Interviewer: The binder covers a surface of helix, strands and loops on a nuclear transport factor 2 family protein from Actinomycetota. It is a nanobody, and both chains are numbered sequentially, without antibody numbering.

The target: MTTITTAAPDVSSLVQGIEGRDGRAVAAWYAPDATLTVVDRNHPPSQPQVFTGTAQIAALLTDVCSREMTHEVRDLVVTPDRLAFTEHCTYADGTKVLCGTVATLSHGLITQQTALQVWDE

The starting binder: QVQLVETGGGLVQAGGSLRLSCAASGNISRIKALGWFRQAPGKQRELVAAISDTDETEYADSVKGRFTISRDNTKGSVYLQMNSLKPEDTAVYYCAASEGKFFLFWGKYWGRGTQVTVSS

A model of the two together, with the target as the first chain:
Amino acid sequence: MTTITTAAPDVSSLVQGIEGRDGRAVAAWYAPDATLTVVDRNHPPSQPQVFTGTAQIAALLTDVCSREMTHEVRDLVVTPDRLAFTEHCTYADGTKVLCGTVATLSHGLITQQTALQVWDE
Amino acid sequence: QVQLVETGGGLVQAGGSLRLSCAASGNISRIKALGWFRQAPGKQRELVAAISDTDETEYADSVKGRFTISRDNTKGSVYLQMNSLKPEDTAVYYCAASEGKFFLFWGKYWGRGTQVTVSS
């Protein structure tokens, strides 16, 4: 019996969307029923922030991409069904945010994502 | 350059109420959300309540049903009505402002804090 291995998707347009603050391009990577879970100091594991579906996720991405900051994607790992990377983000005043994300892919789209973030205070 | 000034703290007996106010001034056009955090001695600062410029709200589980956040549509002011206060609500309460609606990345704007003390 031959095992068929699908190739990992090309995520260059996702990276370009993140680094270019193009919320619509980033939103296009999410499946219609995707779930994005954010955990940080303000939203600990017992009270995470959860965005479900394209409307909520697009609203979040629009908000994040509207902020005056830069984003750099690093540590990218892509398999046929998983995606992980870090974002190194800097506000205009130099305040830094580090986000780590892992996600599940299905048919080239994100279906579940957990994002962890820390920032300078 | 945004300044945040809290008022309304004080000493209250358990079961009582207080109303906190925060006035934002300066270049507030980029502020999309205002909120309240608190820090008790020896504990981490925690989110209490937040409200966006489109009236979306968020509350810590420990205060739901007891605290209500509200804002003035045009003046950059936010209020926290605190009812049914408990000794565990004792903390310094800080007003905070964010350039985003969801408080995922805090902006850098914080007030100096106001003390709330709830006696048994």

Where do they meet?

Designer: Mostly at the binder's CDR3 loop, which lies across hydrophobic and polar side chains. Every structure and outcome here is a computed prediction, plausible but untested. Each trial makes replacements in the incumbent, the best binder so far.

Interviewer: What does phenylalanine in place of Lys108, in CDR3, do to binding?

Designer: Predicted binding falls. Lys108 forms a salt bridge with the target's Asp93, which a neutral ring cannot keep. That may be the cost, though the variant has no reliable pose.

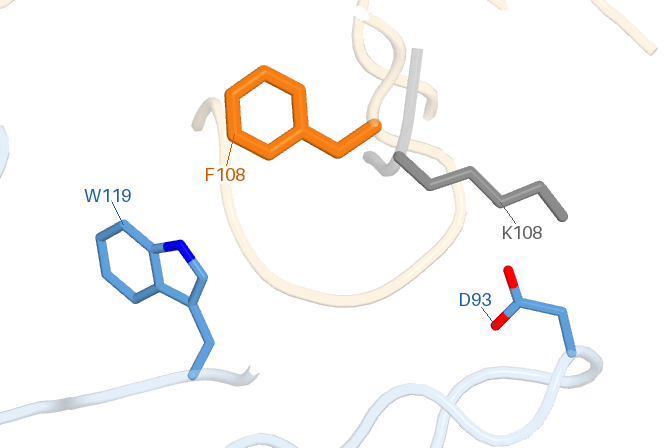
Phenylalanine in place of Lys108, overlaid on the earlier pose near Asp93 and Trp119, with the old side chain gray, the new orange and target residues blue. Dashes in these pictures mark polar contacts in a single prediction; the text follows the consensus of the predictions, so the two can differ.

Interviewer: Which ranks higher, the incumbent or isoleucine in place of Phe105?

Designer: They look equivalent in predicted binding, so the incumbent stays. Isoleucine keeps the packing against the target's Tyr91, Val97 and Gln117, but loses Val64 and the backbone hydrogen bonds to Arg67 and Tyr91. The ring seems dispensable.

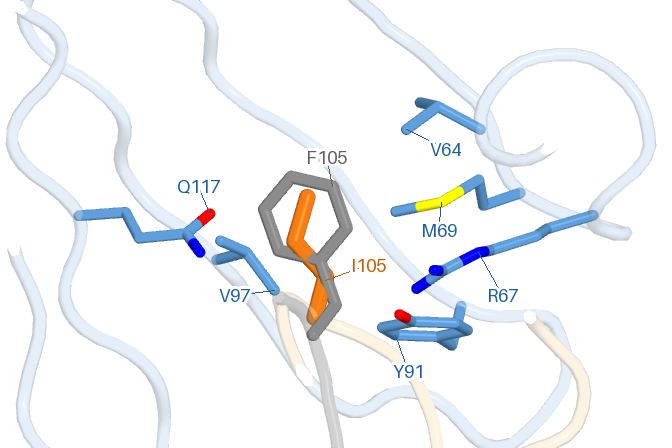
Isoleucine in place of Phe105, with the target's Val64, Arg67, Tyr91, Val97 and Gln117.

Interviewer: What is expected of serine in place of Gly100?

Designer: It is expected to diminish binding. Gly100 only grazes the target's Asp63 and Arg67, and serine yields no dependable pose, so the contacts leave this unexplained.

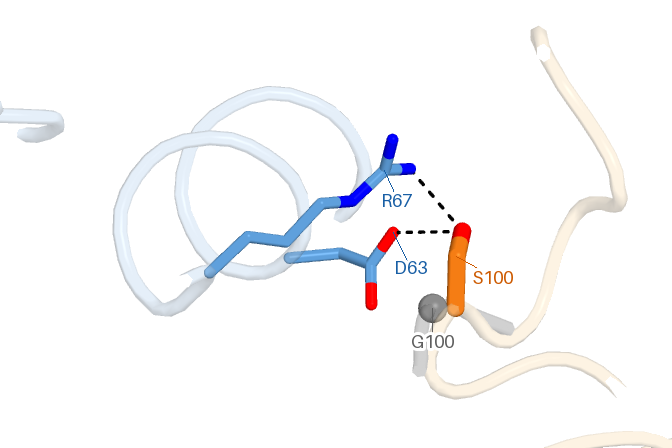
Serine in place of Gly100, with the target's Asp63 and Arg67.

Interviewer: Does alanine in place of Gly100, with valine in place of Phe105, weaken binding?

Designer: Yes, greatly, in the prediction. Valine offers less surface than the ring against the target's Tyr91 and Val97, and alanine restricts a flexible backbone. With no trustworthy pose, I cannot apportion blame.

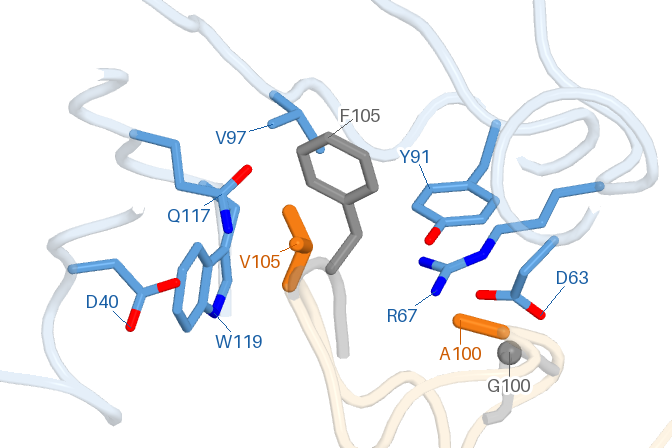
Alanine in place of Gly100 and valine in place of Phe105, overlaid on the earlier pose near the target's Asp63, Arg67, Tyr91 and Val97.

Interviewer: Report on glycine in place of Glu99, with alanine in place of Leu104.

Designer: Binding is likely impaired, and the pose is uncertain. Glu99 hardly reaches the target's Arg67 and Tyr91, while Leu104 rests against its Val38 and Leu60. Shortening both may cost packing or loosen the loop.

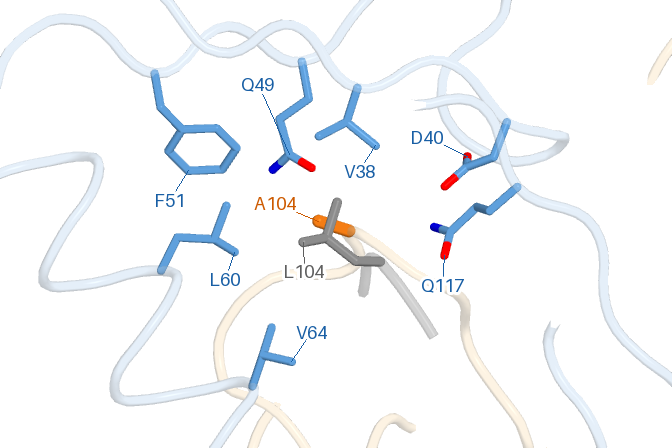
Alanine in place of Leu104, with the target's Val38, Leu60 and Gln117.

Interviewer: Does arginine in place of Phe102 affect binding?

Designer: It seems to: predicted binding weakens sharply. Phe102 lies against the target's Phe51, Leu60 and Asp63. Arginine finds no convincing pose, probably because a charged group suits that largely hydrophobic patch poorly, even with an aspartate nearby.

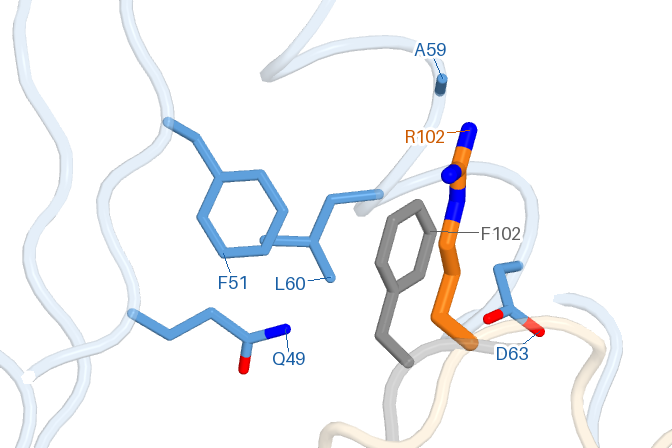
Arginine in place of Phe102, with the target's Phe51, Leu60 and Asp63.

Interviewer: Sum up aspartate in place of Gly100, with threonine in place of Phe105.

Designer: Predicted binding is enhanced, making this the incumbent. Asp100 forms a salt bridge with the target's Arg67 and a hydrogen bond with Tyr91. Thr105 gives up the ring's broad packing but also hydrogen-bonds to Tyr91. The binder's Lys32 gains a salt bridge to Asp63, while its Arg30 loses one to Glu68. Polar pairing plausibly compensates for the ring, though the credit belongs to both replacements together.

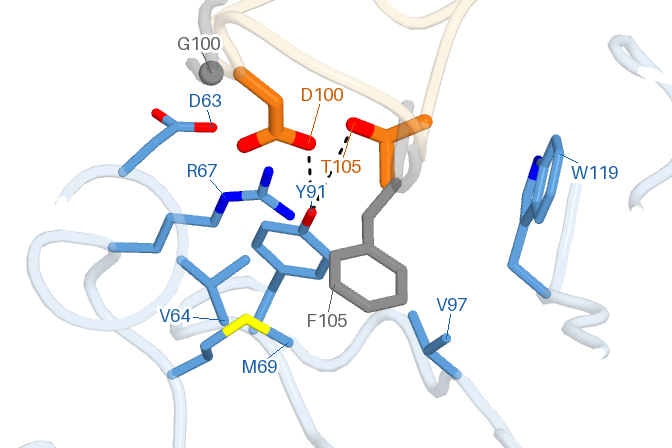
Aspartate in place of Gly100 and threonine in place of Phe105, with the target's Asp63, Arg67 and Tyr91.

Interviewer: Rank asparagine in place of Asp100, with leucine in place of Phe102.

Designer: The incumbent is predicted to bind far more strongly. Asparagine removes the charge facing the target's Arg67, and leucine removes the ring against Phe51 and Leu60. Either could matter, and no credible pose emerges.

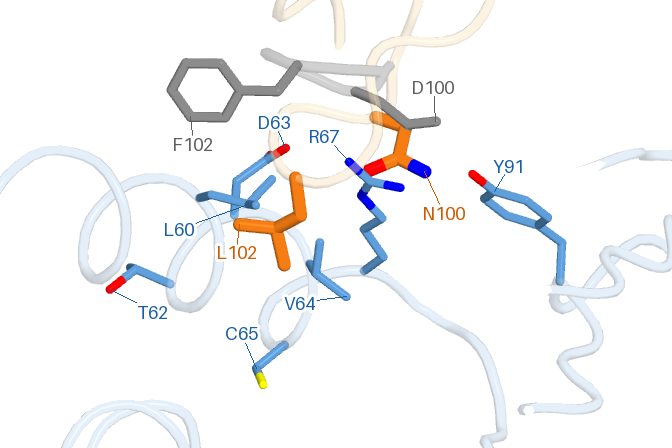
Asparagine in place of Asp100 and leucine in place of Phe102, overlaid on the earlier pose near the target's Leu60, Asp63, Arg67 and Tyr91.

Interviewer: What should we expect from asparagine in place of Leu104?

Designer: It is expected to enhance binding, and it is carried forward. By now Leu104 packs only against the target's Arg67. Asparagine hydrogen-bonds to Gln49 and Arg67, with a backbone bond to Gln117, so an amide apparently suits these polar neighbours. The binder's Phe103 also gains a backbone bond to the target's Asn42.

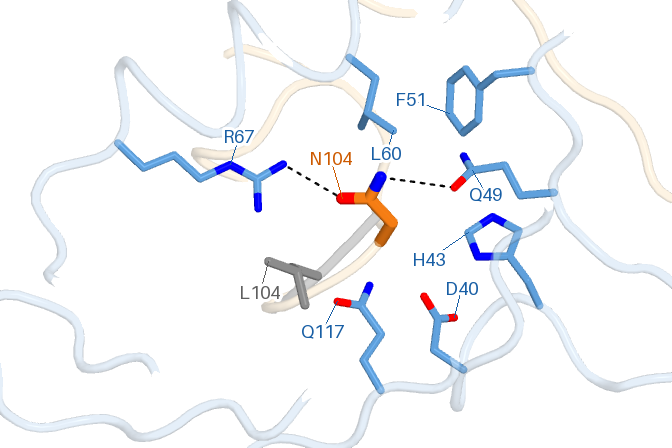
Asparagine in place of Leu104, with the target's Gln49, Arg67 and Gln117.

Interviewer: Does phenylalanine in place of Asp100 weaken binding?

Designer: Yes, the predicted loss is large. The ring rests on the target's Arg67 and Tyr91 but sacrifices the salt bridge and hydrogen bond to them. The binder's Lys32 also loses its bonds to Asp63 and Ser66, suggesting that bulk here disturbs the surroundings.

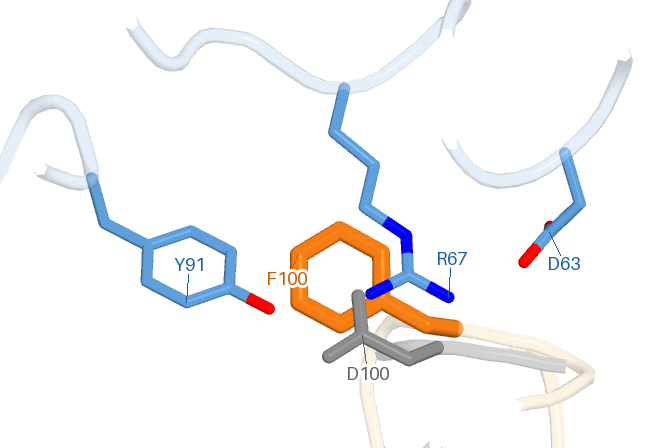
Phenylalanine in place of Asp100, with the target's Asp63, Arg67 and Tyr91.

Interviewer: Give the outlook for tyrosine in place of Phe103, with leucine in place of Thr105.

Designer: Binding is likely impaired. Tyr103 packs against the target's Val38, Leu60 and Gln117 but drops the backbone bond to Asn42. Leu105 touches Tyr91 without threonine's hydrogen bond, and the binder's Asn104 loses its bond to Arg67. The new contacts apparently fail to repay those losses.

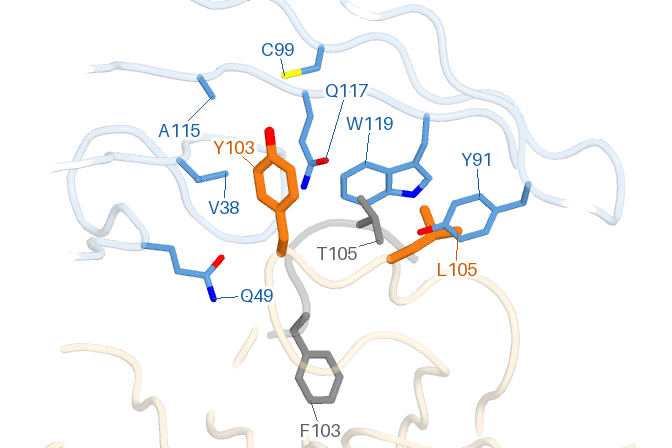
Tyrosine in place of Phe103 and leucine in place of Thr105, with the target's Val38, Tyr91, Gln117 and Trp119.

Interviewer: Does leucine in place of Lys101, with proline in place of Trp106, make a difference?

Designer: It seems to: predicted binding improves, and both are kept. Leu101 retains lysine's packing and backbone bond with the target's Asp63. Trp106 lies against the target's Trp119 and Glu121, whereas proline nestles among Tyr91, Thr95, Val97 and Trp119. Its compact ring may fit better and stiffen the loop, but it is not tested alone. Meanwhile the binder's Thr105 loses its bond to Tyr91, and its Asp100 sits near the like-charged Asp63.

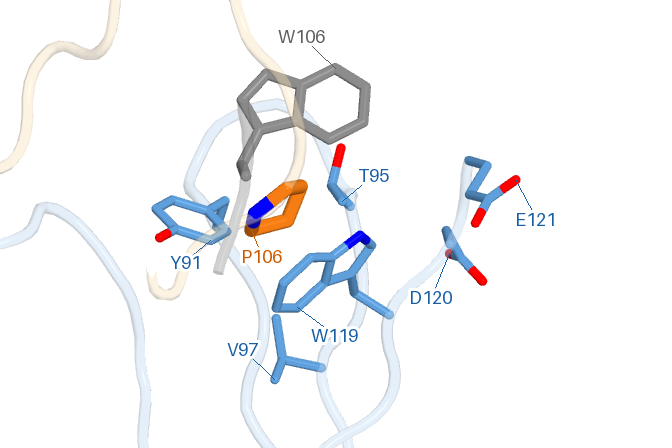
Proline in place of Trp106, with the target's Tyr91, Thr95, Val97 and Trp119.

Interviewer: What is the consequence of serine in place of Thr105?

Designer: Predicted binding is essentially unaltered, and threonine stays. Threonine packs against the target's Arg67, while serine only brushes it, along with Asn42, Tyr91 and Trp119. The methyl group seems to contribute little.

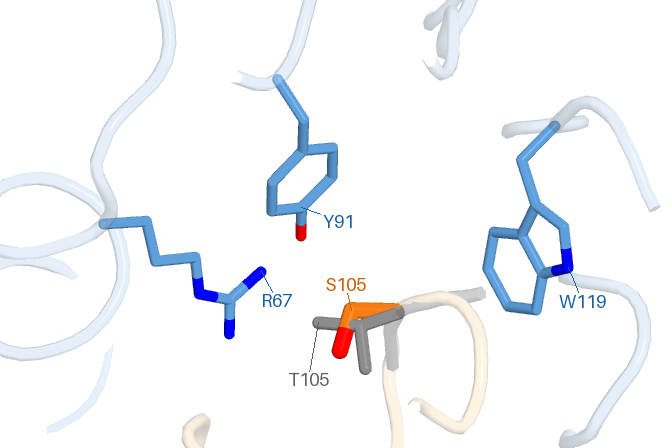
Serine in place of Thr105, with the target's Arg67, Tyr91 and Trp119.

Interviewer: How does threonine in place of Glu58, with tyrosine in place of Leu101, rank?

Designer: The incumbent binds more strongly in the model. Glu58, in CDR2, hydrogen-bonds to the target's His43, while the shorter threonine makes no lasting contact. Tyr101 keeps leucine's contacts with Asp63. The binder's framework gains contacts with the target's Asn42 and Pro44, so I suspect the lost His43 bond, without proof.

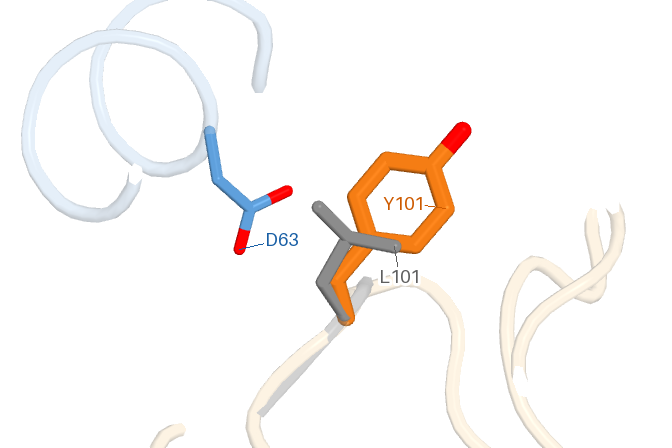
Tyrosine in place of Leu101, with the target's Asp63.

Interviewer: What is the expected effect of asparagine in place of Glu58, with leucine in place of Asn104?

Designer: It is expected to diminish binding greatly, with no settled pose. Leucine cannot make asparagine's side-chain bonds to the target's Gln49 and Arg67, and Asn58 may fall short of His43. This fits the earlier trials at both positions.

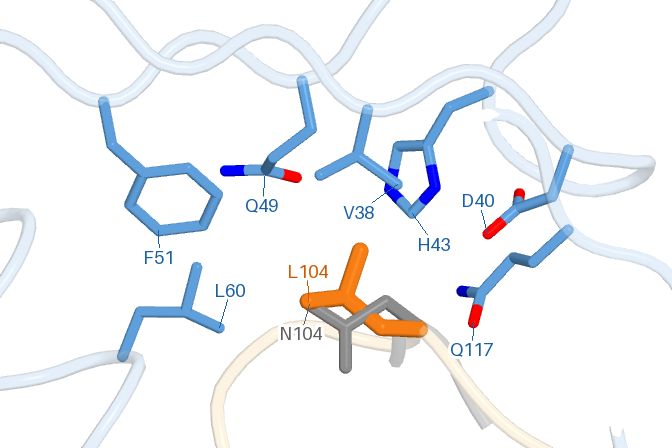
Leucine in place of Asn104, with the target's His43, Gln49 and Gln117.

Interviewer: Does threonine in place of Ser98, with alanine in place of Asp100, weaken binding?

Designer: No, it is predicted to strengthen it, giving a new incumbent. Neither residue at 98 holds a contact with the target. Ala100 still packs against the target's Arg67, losing the salt bridge but also the likely repulsion from Asp63. The binder's Arg45 gains a salt bridge to the target's Glu121, while Phe102 loses some contacts. Alanine appeared earlier in an unfavourable pair, so its value may depend on the surrounding loop.

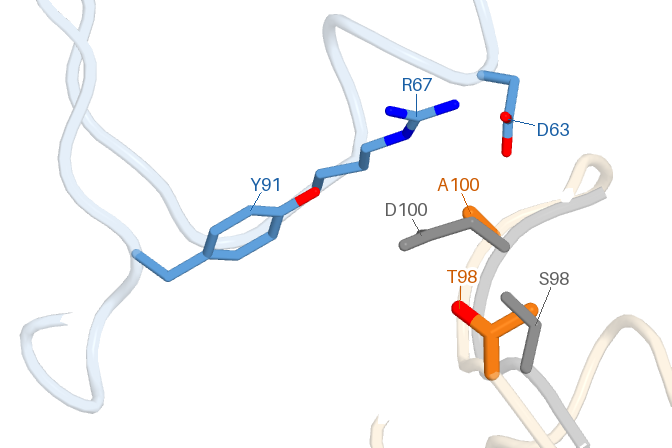
Threonine in place of Ser98 and alanine in place of Asp100, with the target's Asp63, Arg67 and Tyr91.

Interviewer: Report on asparagine in place of Gly107, with isoleucine in place of Lys108.

Designer: Binding is likely improved, and both are kept. Neither old residue has a steady contact by now, so Lys108 has no salt bridge left to lose. Asn107 packs against the target's Tyr91, and Ile108 skims Asn42. The binder's Glu58 gains a bond to Gln49 and Asn104 a backbone bond to Arg67, although Arg45 loses its salt bridge. The pair may help by reseating the loop.

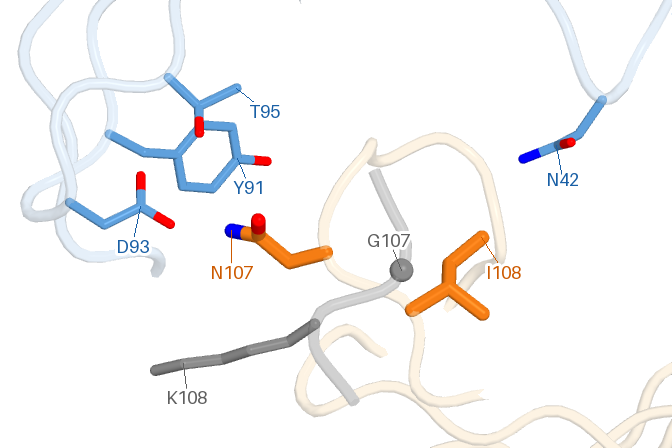
Asparagine in place of Gly107 and isoleucine in place of Lys108, with the target's Asn42, Tyr91, Asp93 and Thr95.

Interviewer: Which design comes out best overall?

Designer: That one, with a confidently modelled interface and far better predicted binding than the start. It carries Thr98, Ala100, Leu101, Asn104, Thr105, Pro106, Asn107 and Ile108.

Its sequence: QVQLVETGGGLVQAGGSLRLSCAASGNISRIKALGWFRQAPGKQRELVAAISDTDETEYADSVKGRFTISRDNTKGSVYLQMNSLKPEDTAVYYCAATEALFFNTPNIYWGRGTQVTVSS

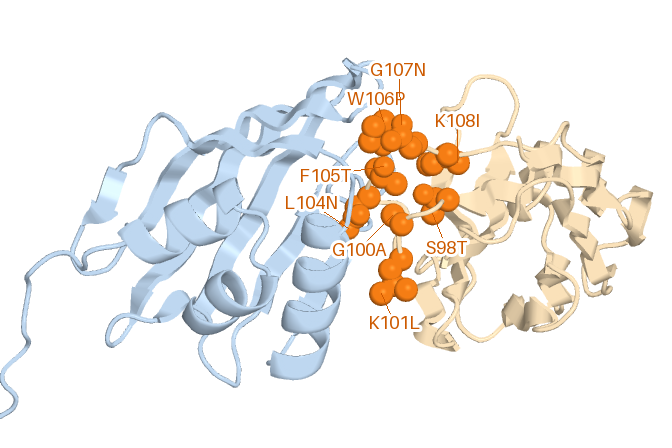
The whole final complex, with the target pale blue, the binder pale orange and side chains that differ from the start as orange spheres.

Interviewer: So what does this target want from a binder?

Designer: The predictions favor hydrophobic packing on either side of a polar centre in CDR3. The binder's Phe102 covers the target's Phe51 and Leu60, and its Pro106 sits among Tyr91, Thr95, Val97 and Trp119. Between them, Asn104 bonds to Gln49, Arg67 and Gln117, the clearest gain from a single replacement. Position 105 accepts threonine or serine beside Tyr91, which Asn107 also touches. The backbones of 101 and 103 hold the target's Asp63 and Asn42, and outside CDR3, Glu58 reaches His43 and Gln49.

They disfavor arginine at 102 and a bulky ring at 100, where aspartate or alanine features in gains, depending on context. Shortening Glu58 looks risky, though it is only tried in pairs. So does trading the loop's hydrogen bonds for hydrophobic bulk.